# Designing an antibody Fv against bacterial MIF

The target is a bacterial macrophage migration inhibitory factor (MIF).

Target sequence: MPYIEVKLAKQASRKQERILTEKLGEAITSVPGKTAAGLMVSISSDEHIYKGGEFLEYGAYVNVVFKTGVTRADCEKFNEAIFTIMEEDLKVPKENVYTTFQYCDDFGVQGKFL

Starting Fv, numbered sequentially along each chain: VH: QVQLQESGPGLVKPSETLSLTCTVSGFINPRDQSHWVRQAPGKGLEWLGVIDDRGNSAYNTPFTSRLTISVDTSKNQFSLKLSSVTAADTAVYYCARDNHLALLHWGQGTLVTVSS VL: EIVLTQSPDFQSVTPKEKVTITCRASQSVIKLLHWYQQKPDQSPKLLIKHATQLASGIPSRFSGSGSGTDFTLTINSLEAEDAATYYCQQTYTILDTFGQGTKLEIK

Structure prediction before any mutation:
Amino acid sequence: MPYIEVKLAKQASRKQERILTEKLGEAITSVPGKTAAGLMVSISSDEHIYKGGEFLEYGAYVNVVFKTGVTRADCEKFNEAIFTIMEEDLKVPKENVYTTFQYCDDFGVQGKFL
Amino acid sequence: QVQLQESGPGLVKPSETLSLTCTVSGFINPRDQSHWVRQAPGKGLEWLGVIDDRGNSAYNTPFTSRLTISVDTSKNQFSLKLSSVTAADTAVYYCARDNHLALLHWGQGTLVTVSS
Amino acid sequence: EIVLTQSPDFQSVTPKEKVTITCRASQSVIKLLHWYQQKPDQSPKLLIKHATQLASGIPSRFSGSGSGTDFTLTINSLEAEDAATYYCQQTYTILDTFGQGTKLEIK
Repeated sequence: MPYIEVKLAKQASRKQERILTEKLGEAITSVPGKTAAGLMVSISSDEHIYKGGEFLEYGAYVNVVFKTGVTRADCEKFNEAIFTIMEEDLKVPKENVYTTFQYCDDFGVQGKFL
Repeated sequence: QVQLQESGPGLVKPSETLSLTCTVSGFINPRDQSHWVRQAPGKGLEWLGVIDDRGNSAYNTPFTSRLTISVDTSKNQFSLKLSSVTAADTAVYYCARDNHLALLHWGQGTLVTVSS
Repeated sequence: EIVLTQSPDFQSVTPKEKVTITCRASQSVIKLLHWYQQKPDQSPKLLIKHATQLASGIPSRFSGSGSGTDFTLTINSLEAEDAATYYCQQTYTILDTFGQGTKLEIK
């Protein structure tokens, strides 16, 4: 059930998108109770991203939405994985990546309210 | 249902250009890409190259100087031209369409023989 | 260049047996590895995509496992119609590659 929203300044290739989603799915398994099968990732490309007033040719914003109950230590580990994937596979420098972690009590999954 | 069919001459003389066309019918996902794969008699599969609907292509390293893949989206066709052929280019040529990178849809294959 | 090495090259097998075919990549391809079946005089047919996902219409006796560099295709109860050549393919790099193939023959 975790949801990740990825906004990219530059369009990722189909291989980059697949690598991104596969590696995020692999990394999420280190978070207790999370599986690659339960992970939803949304990717938006060609976003107009500015940092310090400057347009970023390579830039990204990643919002991670968890149901409450995830520890800060697990989030820090997962955050390290996000930055590594963005830099190595998507060629986005770490200084041009922001992440946020959002925690929700309520999730709609498979037509049910959890 | 996506269907693919190769067409073109089955016999090509050495040093000439092998030219094939693949016609794609059925629902076409524009994010999927079109591939050429060949198989010499008794040998394994050899990936030749890929093209997207915008005409961006990538070719397997041994073929970069001889291979051209092109696309005509108005006809739902993509094509292969392999120049300066030799007997080593005798093979069954397959066109294929991927779905999420995996080659889900394959043509029936066409044997091209390079002979004097 | 990623080289895919399949094992074995050839295997003679008895119906109802469990058959395992391996594919080893020269470097990690994560799960961007696919398996194909090719029967004599036919086009290849997708069996498994992304290492573990059974393609539509493929019998459940086929399964795939692995990630990174080591991958396995398993046929849990071999049927006579499974006599074919099997190929792995990686799609991690810009240039796709196939393994050399594994031929299964029924005794």

Nothing here has been measured, and every structure and outcome is a computed prediction.

## Trial 1

The starting Fv is the first template, meaning the best design so far. What does the replacement heavy H100R do to it?

Result: The variant is predicted to bind worse. Heavy H100, in CDR-H3, only grazes target R14. Arginine may be repelled by this basic neighbourhood, but no reliable pose emerges to confirm that.

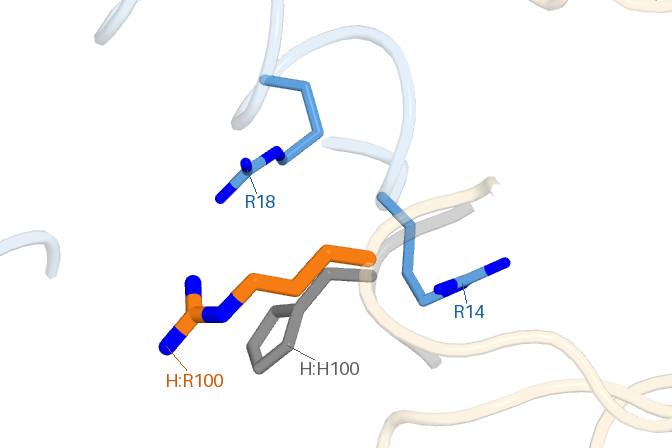
Heavy H100R beside target R14 and R18, with the old side chain gray, the new one orange and target residues blue. Here and below, any dashes link polar atoms that lie close in one sampled model; the text goes by what most predictions agree on, which may be fewer bonds.

## Trial 2

What happens with heavy L101M and light D96F together?

Result: The pair is predicted to be damaging. Heavy L101 in CDR-H3 rests against target R14, K15 and R18, while light D96 in CDR-L3 forms a salt bridge with target K15. Phenylalanine cannot supply that charge, a plausible cost, though the variant's pose is uncertain and neither replacement is isolated.

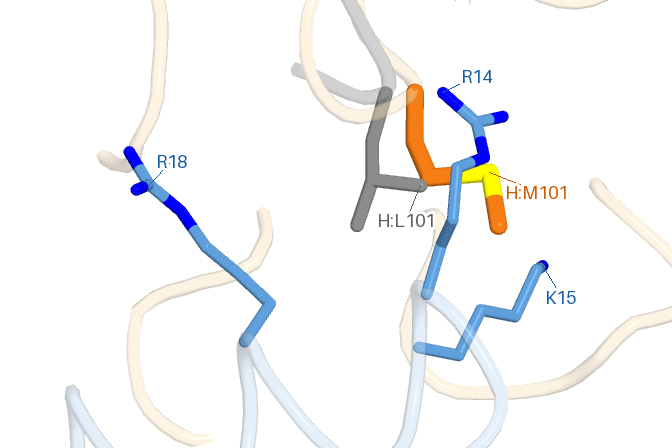
Heavy L101M, overlaid on the template's pose, near target R14, K15 and R18.

## Trial 3

How does CDR-L3 respond to light T93K and I94L?

Result: This is a poorer predicted binder. In the template, light T93 makes a backbone hydrogen bond with target K15, which light I94 just brushes. The variant cannot be placed confidently, so repulsion between the lysines is only a possibility.

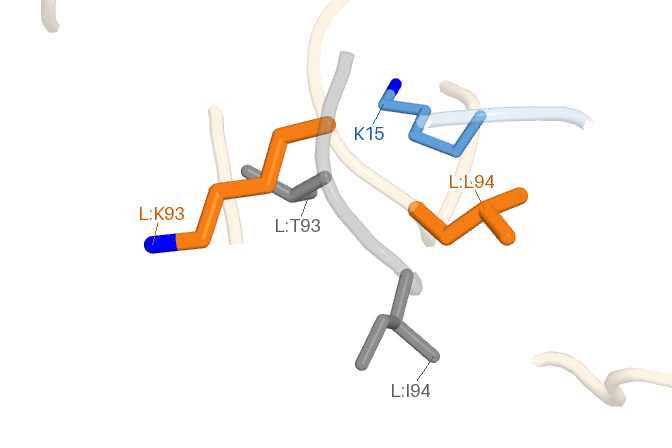
Light T93K and I94L beside target K15.

## Trial 4

What follows from heavy R54Y with light N31K reversed, that is, light K31N?

Result: The combination is predicted to be advantageous and becomes the template. Heavy R54 in CDR-H2 scarcely reaches target Q11, whereas tyrosine lies against target R14 and hydrogen-bonds to it. Light position 31 stays peripheral, moving from target E22 to E26.

The pose also shifts. Heavy D32 gains a salt bridge with target R18, heavy Q33 bonds to the backbone of target K15, and heavy D98 loses its bridge with target R14. Neither replacement can take sole credit.

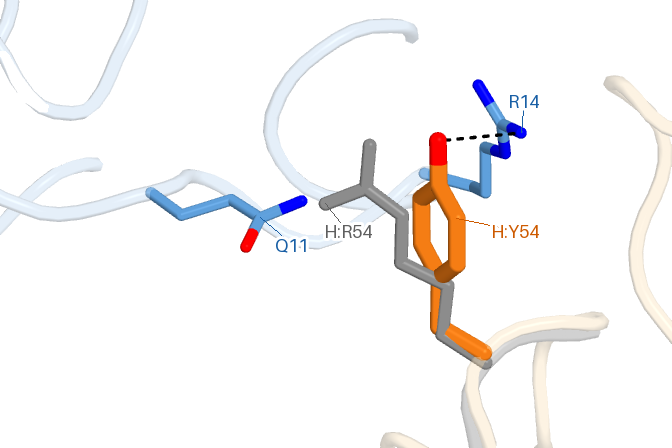
Heavy R54Y near target Q11 and R14, with the old binder overlaid on the new pose.

## Trial 5

What is the effect of light Y92M?

Result: A much weaker binder is expected. In the shifted pose, light Y92 in CDR-L3 lies against target K23 and makes a backbone hydrogen bond with it. Methionine yields no dependable pose, perhaps because a flat ring supports the lysine's hydrocarbon stem better.

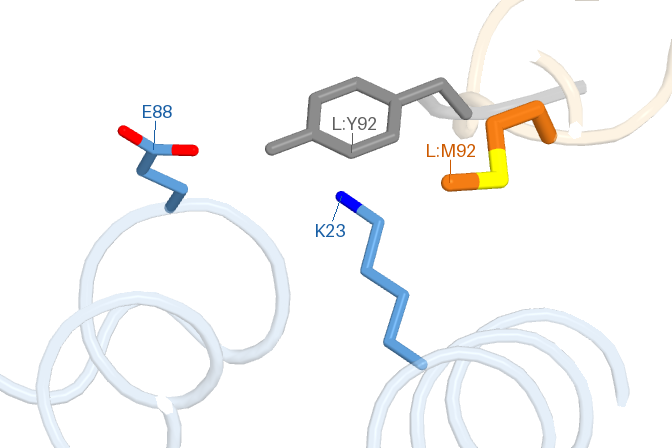
Light Y92M with target K23 and E88.

## Trial 6

Heavy Q33N shortens a CDR-H1 side chain by one carbon. What changes?

Result: The variant is predicted to bind far better and is the new template. Glutamine touches target R14 and K15 and bonds to the latter's backbone. Asparagine keeps only the packing against K15, which heavy V50 now joins. The shorter amide may let that lysine settle more snugly.

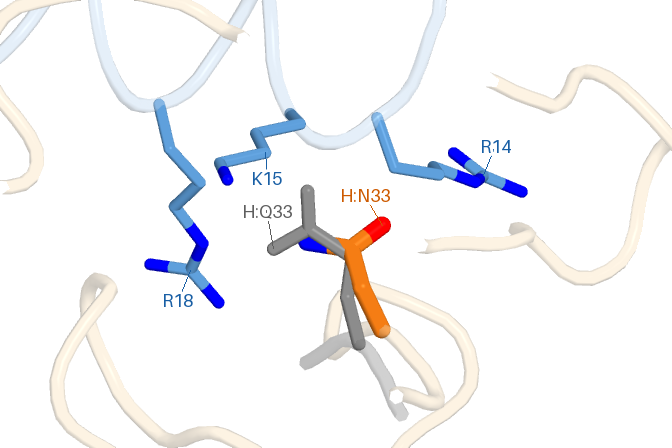
Heavy Q33N among target R14, K15 and R18.

## Trial 7

How do heavy N56Y and L101E fare?

Result: They are predicted to destabilize the complex greatly. Tyrosine in CDR-H2 keeps the contact with target S13 and adds Q11. Glutamate, however, only skims target R18 and E22, where leucine nestles against K15, R18 and I19. Heavy D32 and H100 also lose their bonds to target R18. Lost nonpolar packing is a likely contributor.

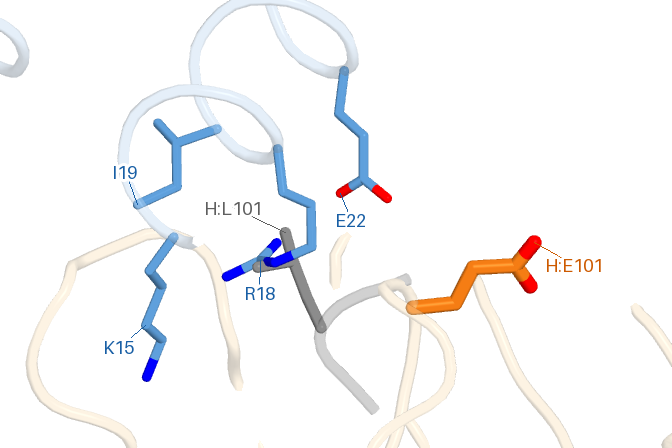
Heavy L101E facing target K15, R18, I19 and E22.

## Trial 8

What about light N31K with light I94E?

Result: This is a far poorer predicted binder, with no trustworthy pose. Light N31 hardly meets target E26, but light I94 sits against target K15 and Q16 and makes a backbone hydrogen bond with K15. Putting a charge into that close contact seems the likelier problem.

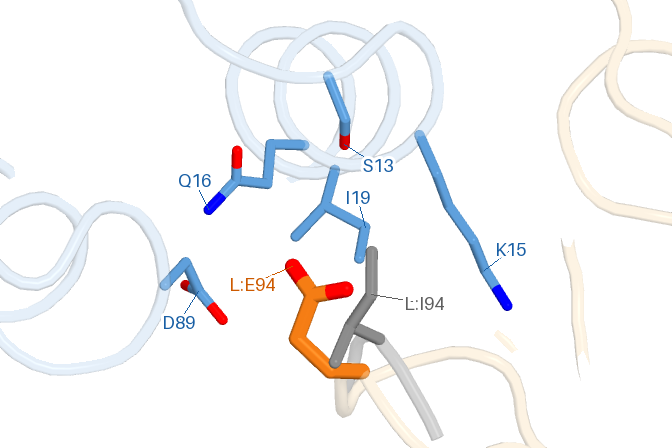
Light I94E, overlaid on the template's pose, near target S13, K15, Q16, I19 and D89.

## Trial 9

What does heavy L101M do alone?

Result: It is predicted to bind worse. Methionine keeps leucine's contacts with target R18 and I19 but trades K15 for E22. Heavy N33 and V50 also lose touch with target K15, suggesting that branched leucine helps hold the packing around it together.

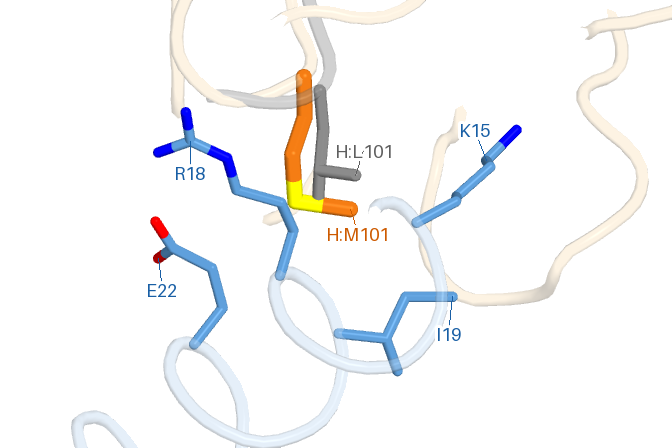
Heavy L101M with target K15, R18, I19 and E22.

## Trial 10

And light N31K alone?

Result: The replacement is predicted to be tolerated, with no clear change, so the template stays. Either CDR-L1 side chain merely grazes target E26, and losing the hydrogen bond from light H50 to target E22 appears to cost little. This points to light I94E as the main liability in trial 8.

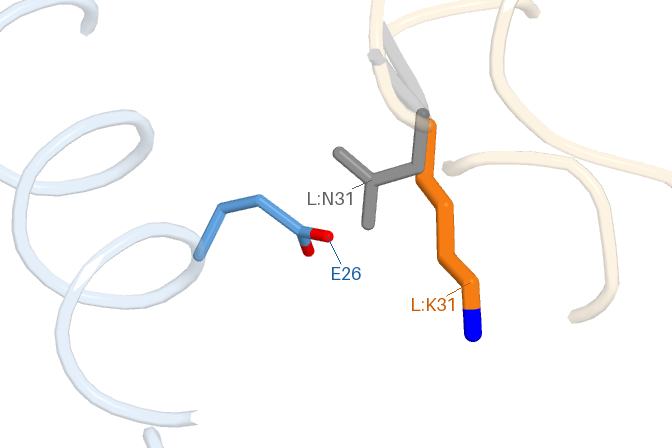
Light N31K beside target E26.

## Trial 11

What comes of heavy R31M with heavy Y54R?

Result: Predicted binding is about the same, and the template is kept. Methionine in CDR-H1 still touches target R14 and removes a positive charge near it. Heavy R54 brings one back, exchanging tyrosine's hydrogen bond to target R14 for one to the backbone of A12. The effects may cancel, or both may be small.

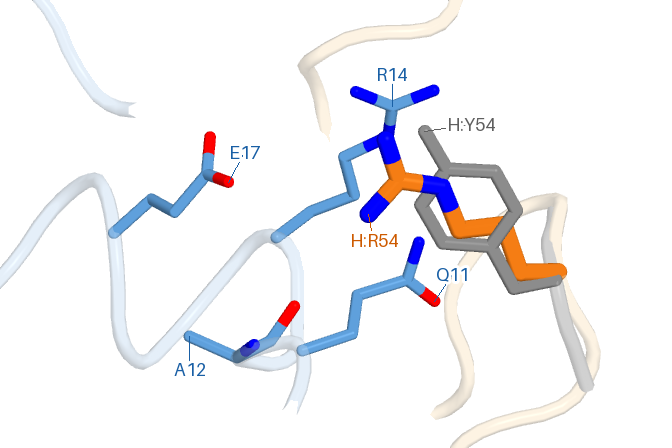
Heavy Y54R near target Q11, A12, R14 and E17.

## Trial 12

How does the interface take two tryptophans, heavy L101W and light Y92W?

Result: The pair is predicted to be severely damaging. Heavy W101 leaves target K15 for E22, while light W92 touches target K23 and E26 without tyrosine's backbone hydrogen bond. Heavy R31 and D98 gain bonds to target R18, but heavy N33 and V50 lose target K15. The added bulk may pry that region apart.

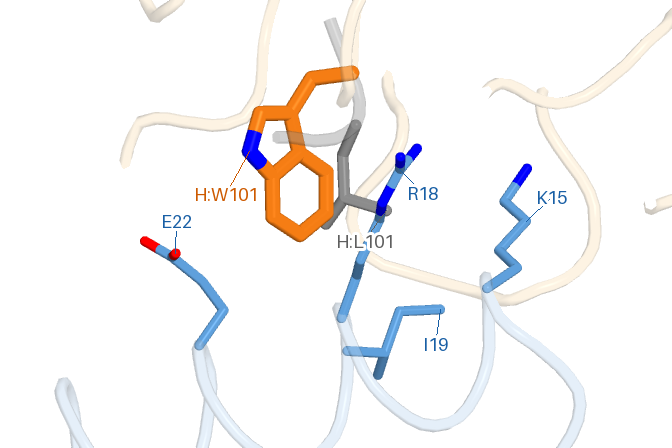
Heavy L101W facing target K15, R18, I19 and E22.

## Trial 13

What do heavy V50N and D52F do in CDR-H2?

Result: The variant is expected to be a much weaker binder. Heavy V50 offers target K15 a nonpolar surface, and heavy D52 hydrogen-bonds to the backbone of target R14. Asparagine makes the first site polar, and phenylalanine's ring cannot form that bond. Without a credible pose, either could be responsible.

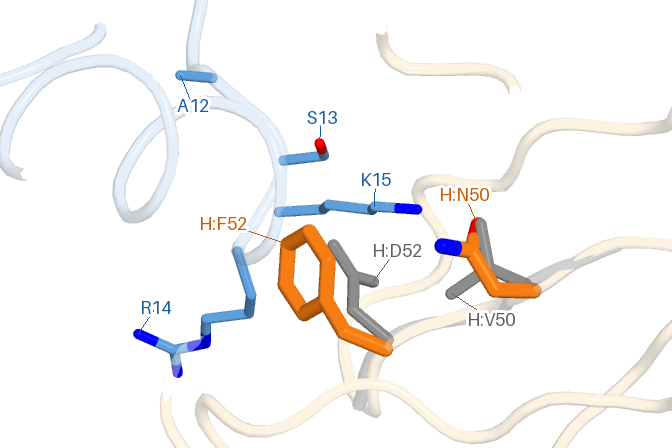
Heavy V50N and D52F, overlaid on the template's pose, near target A12, S13, R14 and K15.

## Trial 14

Where do heavy R31Y and N56T lead?

Result: The design is predicted to bind far worse. Tyrosine still touches target R14 and threonine still touches target S13, so their own contacts do not explain the drop. Heavy D53 does lose its salt bridge with target R14, which may contribute.

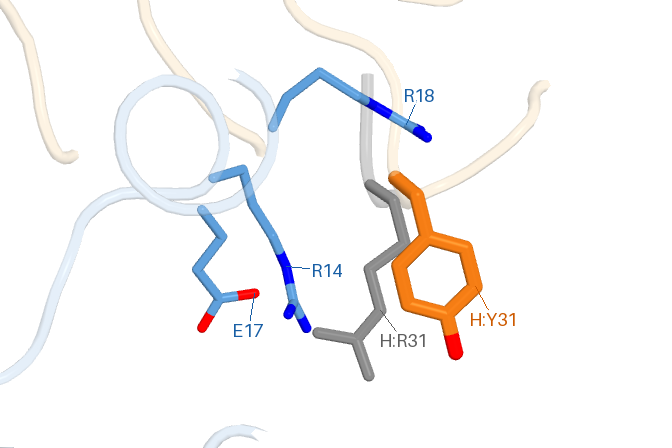
Heavy R31Y beside target R14, E17 and R18.

## Trial 15

What happens when heavy Y54R is paired with heavy H100R?

Result: Together they are predicted to stabilize the complex, and both enter the template. Heavy R54 hydrogen-bonds to target Q11 instead of R14. Heavy R100 gives up histidine's hydrogen bond to target R18 but lies along that residue and forms a salt bridge with target E22.

These gains may outweigh the nearby like charges and the lost bridge between heavy D32 and target R18. Neither replacement is isolated here, and their different showing in trials 1 and 11 suggests that context matters.

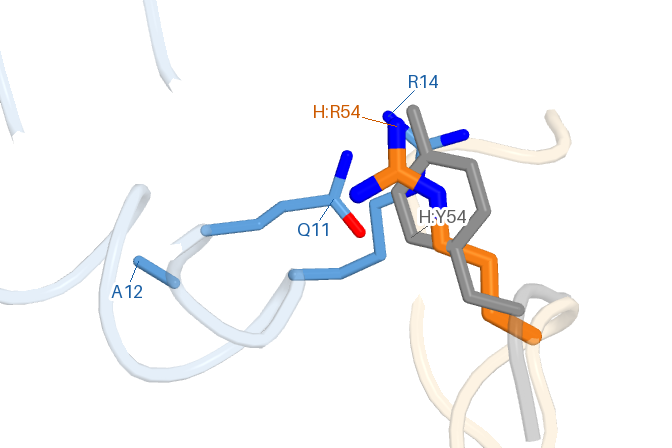
Heavy Y54R with target Q11, A12 and R14.

## Trial 16

What if heavy D52Q and R100N swap two charges for amides?

Result: A far poorer predicted binder emerges, with its pose unresolved. Asparagine cannot reproduce the salt bridge from heavy R100 to target E22, and the longer glutamine may misplace the hydrogen bond that heavy D52 makes to the backbone of target R14.

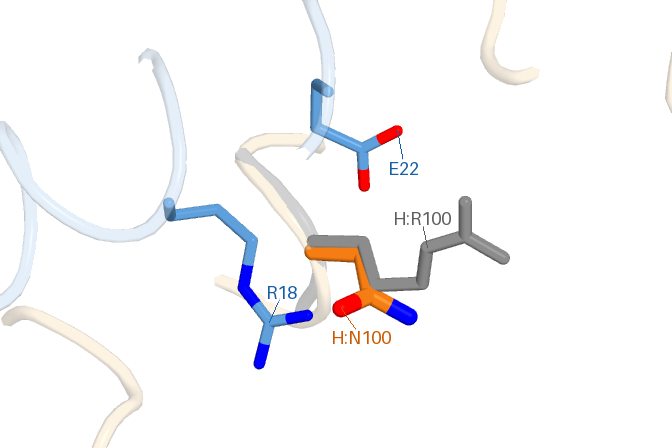
Heavy R100N, overlaid on the template's pose, near target R18 and E22.

## Trial 17

How do light I30K and I94D affect the design?

Result: They are predicted to be highly damaging. Light I30 in CDR-L1 rests against target K23 and E26, and light I94 against target K15, Q16 and I19. No convincing pose is found, but as in trial 8, an acid seems a poor substitute for light I94 despite the nearby lysine.

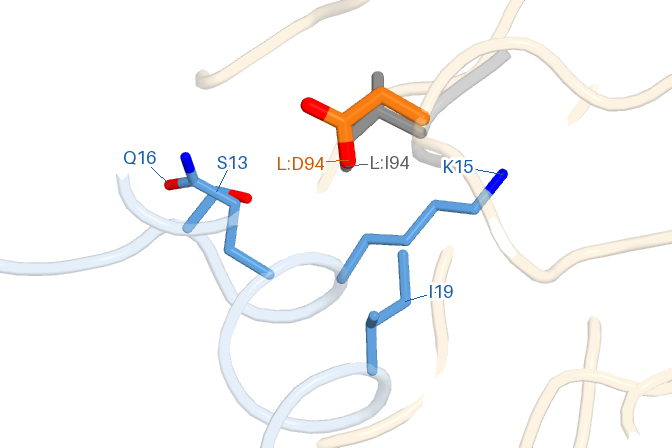
Light I94D, overlaid on the template's pose, near target S13, K15, Q16 and I19.

## The final design and what the target favors

The best design is the template from trial 15, predicted to bind far better than the start, with a confidently modelled interface. It carries heavy Q33N, heavy H100R and light K31N, while heavy position 54 has returned to arginine.

Final Fv: VH: QVQLQESGPGLVKPSETLSLTCTVSGFINPRDNSHWVRQAPGKGLEWLGVIDDRGNSAYNTPFTSRLTISVDTSKNQFSLKLSSVTAADTAVYYCARDNRLALLHWGQGTLVTVSS VL: EIVLTQSPDFQSVTPKEKVTITCRASQSVINLLHWYQQKPDQSPKLLIKHATQLASGIPSRFSGSGSGTDFTLTINSLEAEDAATYYCQQTYTILDTFGQGTKLEIK

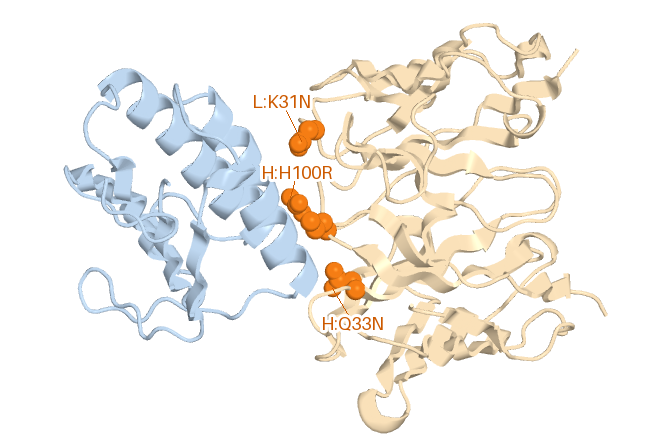
The final complex, with the target pale blue, the binder pale orange and side chains that differ from the start as orange spheres.

The predictions favor a close fit around target K15: a short amide at heavy 33, branched nonpolar side chains at heavy 50, heavy 101 and light 94, and an acid at light 96 to meet the charge. Target R14 is served by aspartates at heavy 52 and 53, and target K23 by light Y92 and I30. In the final pose, arginine at heavy 100 reaches target E22. Light 31 accepts asparagine or lysine, and heavy 54 accepts tyrosine or arginine depending on context.

The predictions disfavor methionine at heavy 101 or light 92. Less directly, the paired replacements argue against tryptophan at those positions, acids at heavy 101 or light 94, and removing the aspartates at heavy 52 or light 96. Although this surface is rich in lysine and arginine, it appears to need nonpolar packing along their stems as well as partners for their charges.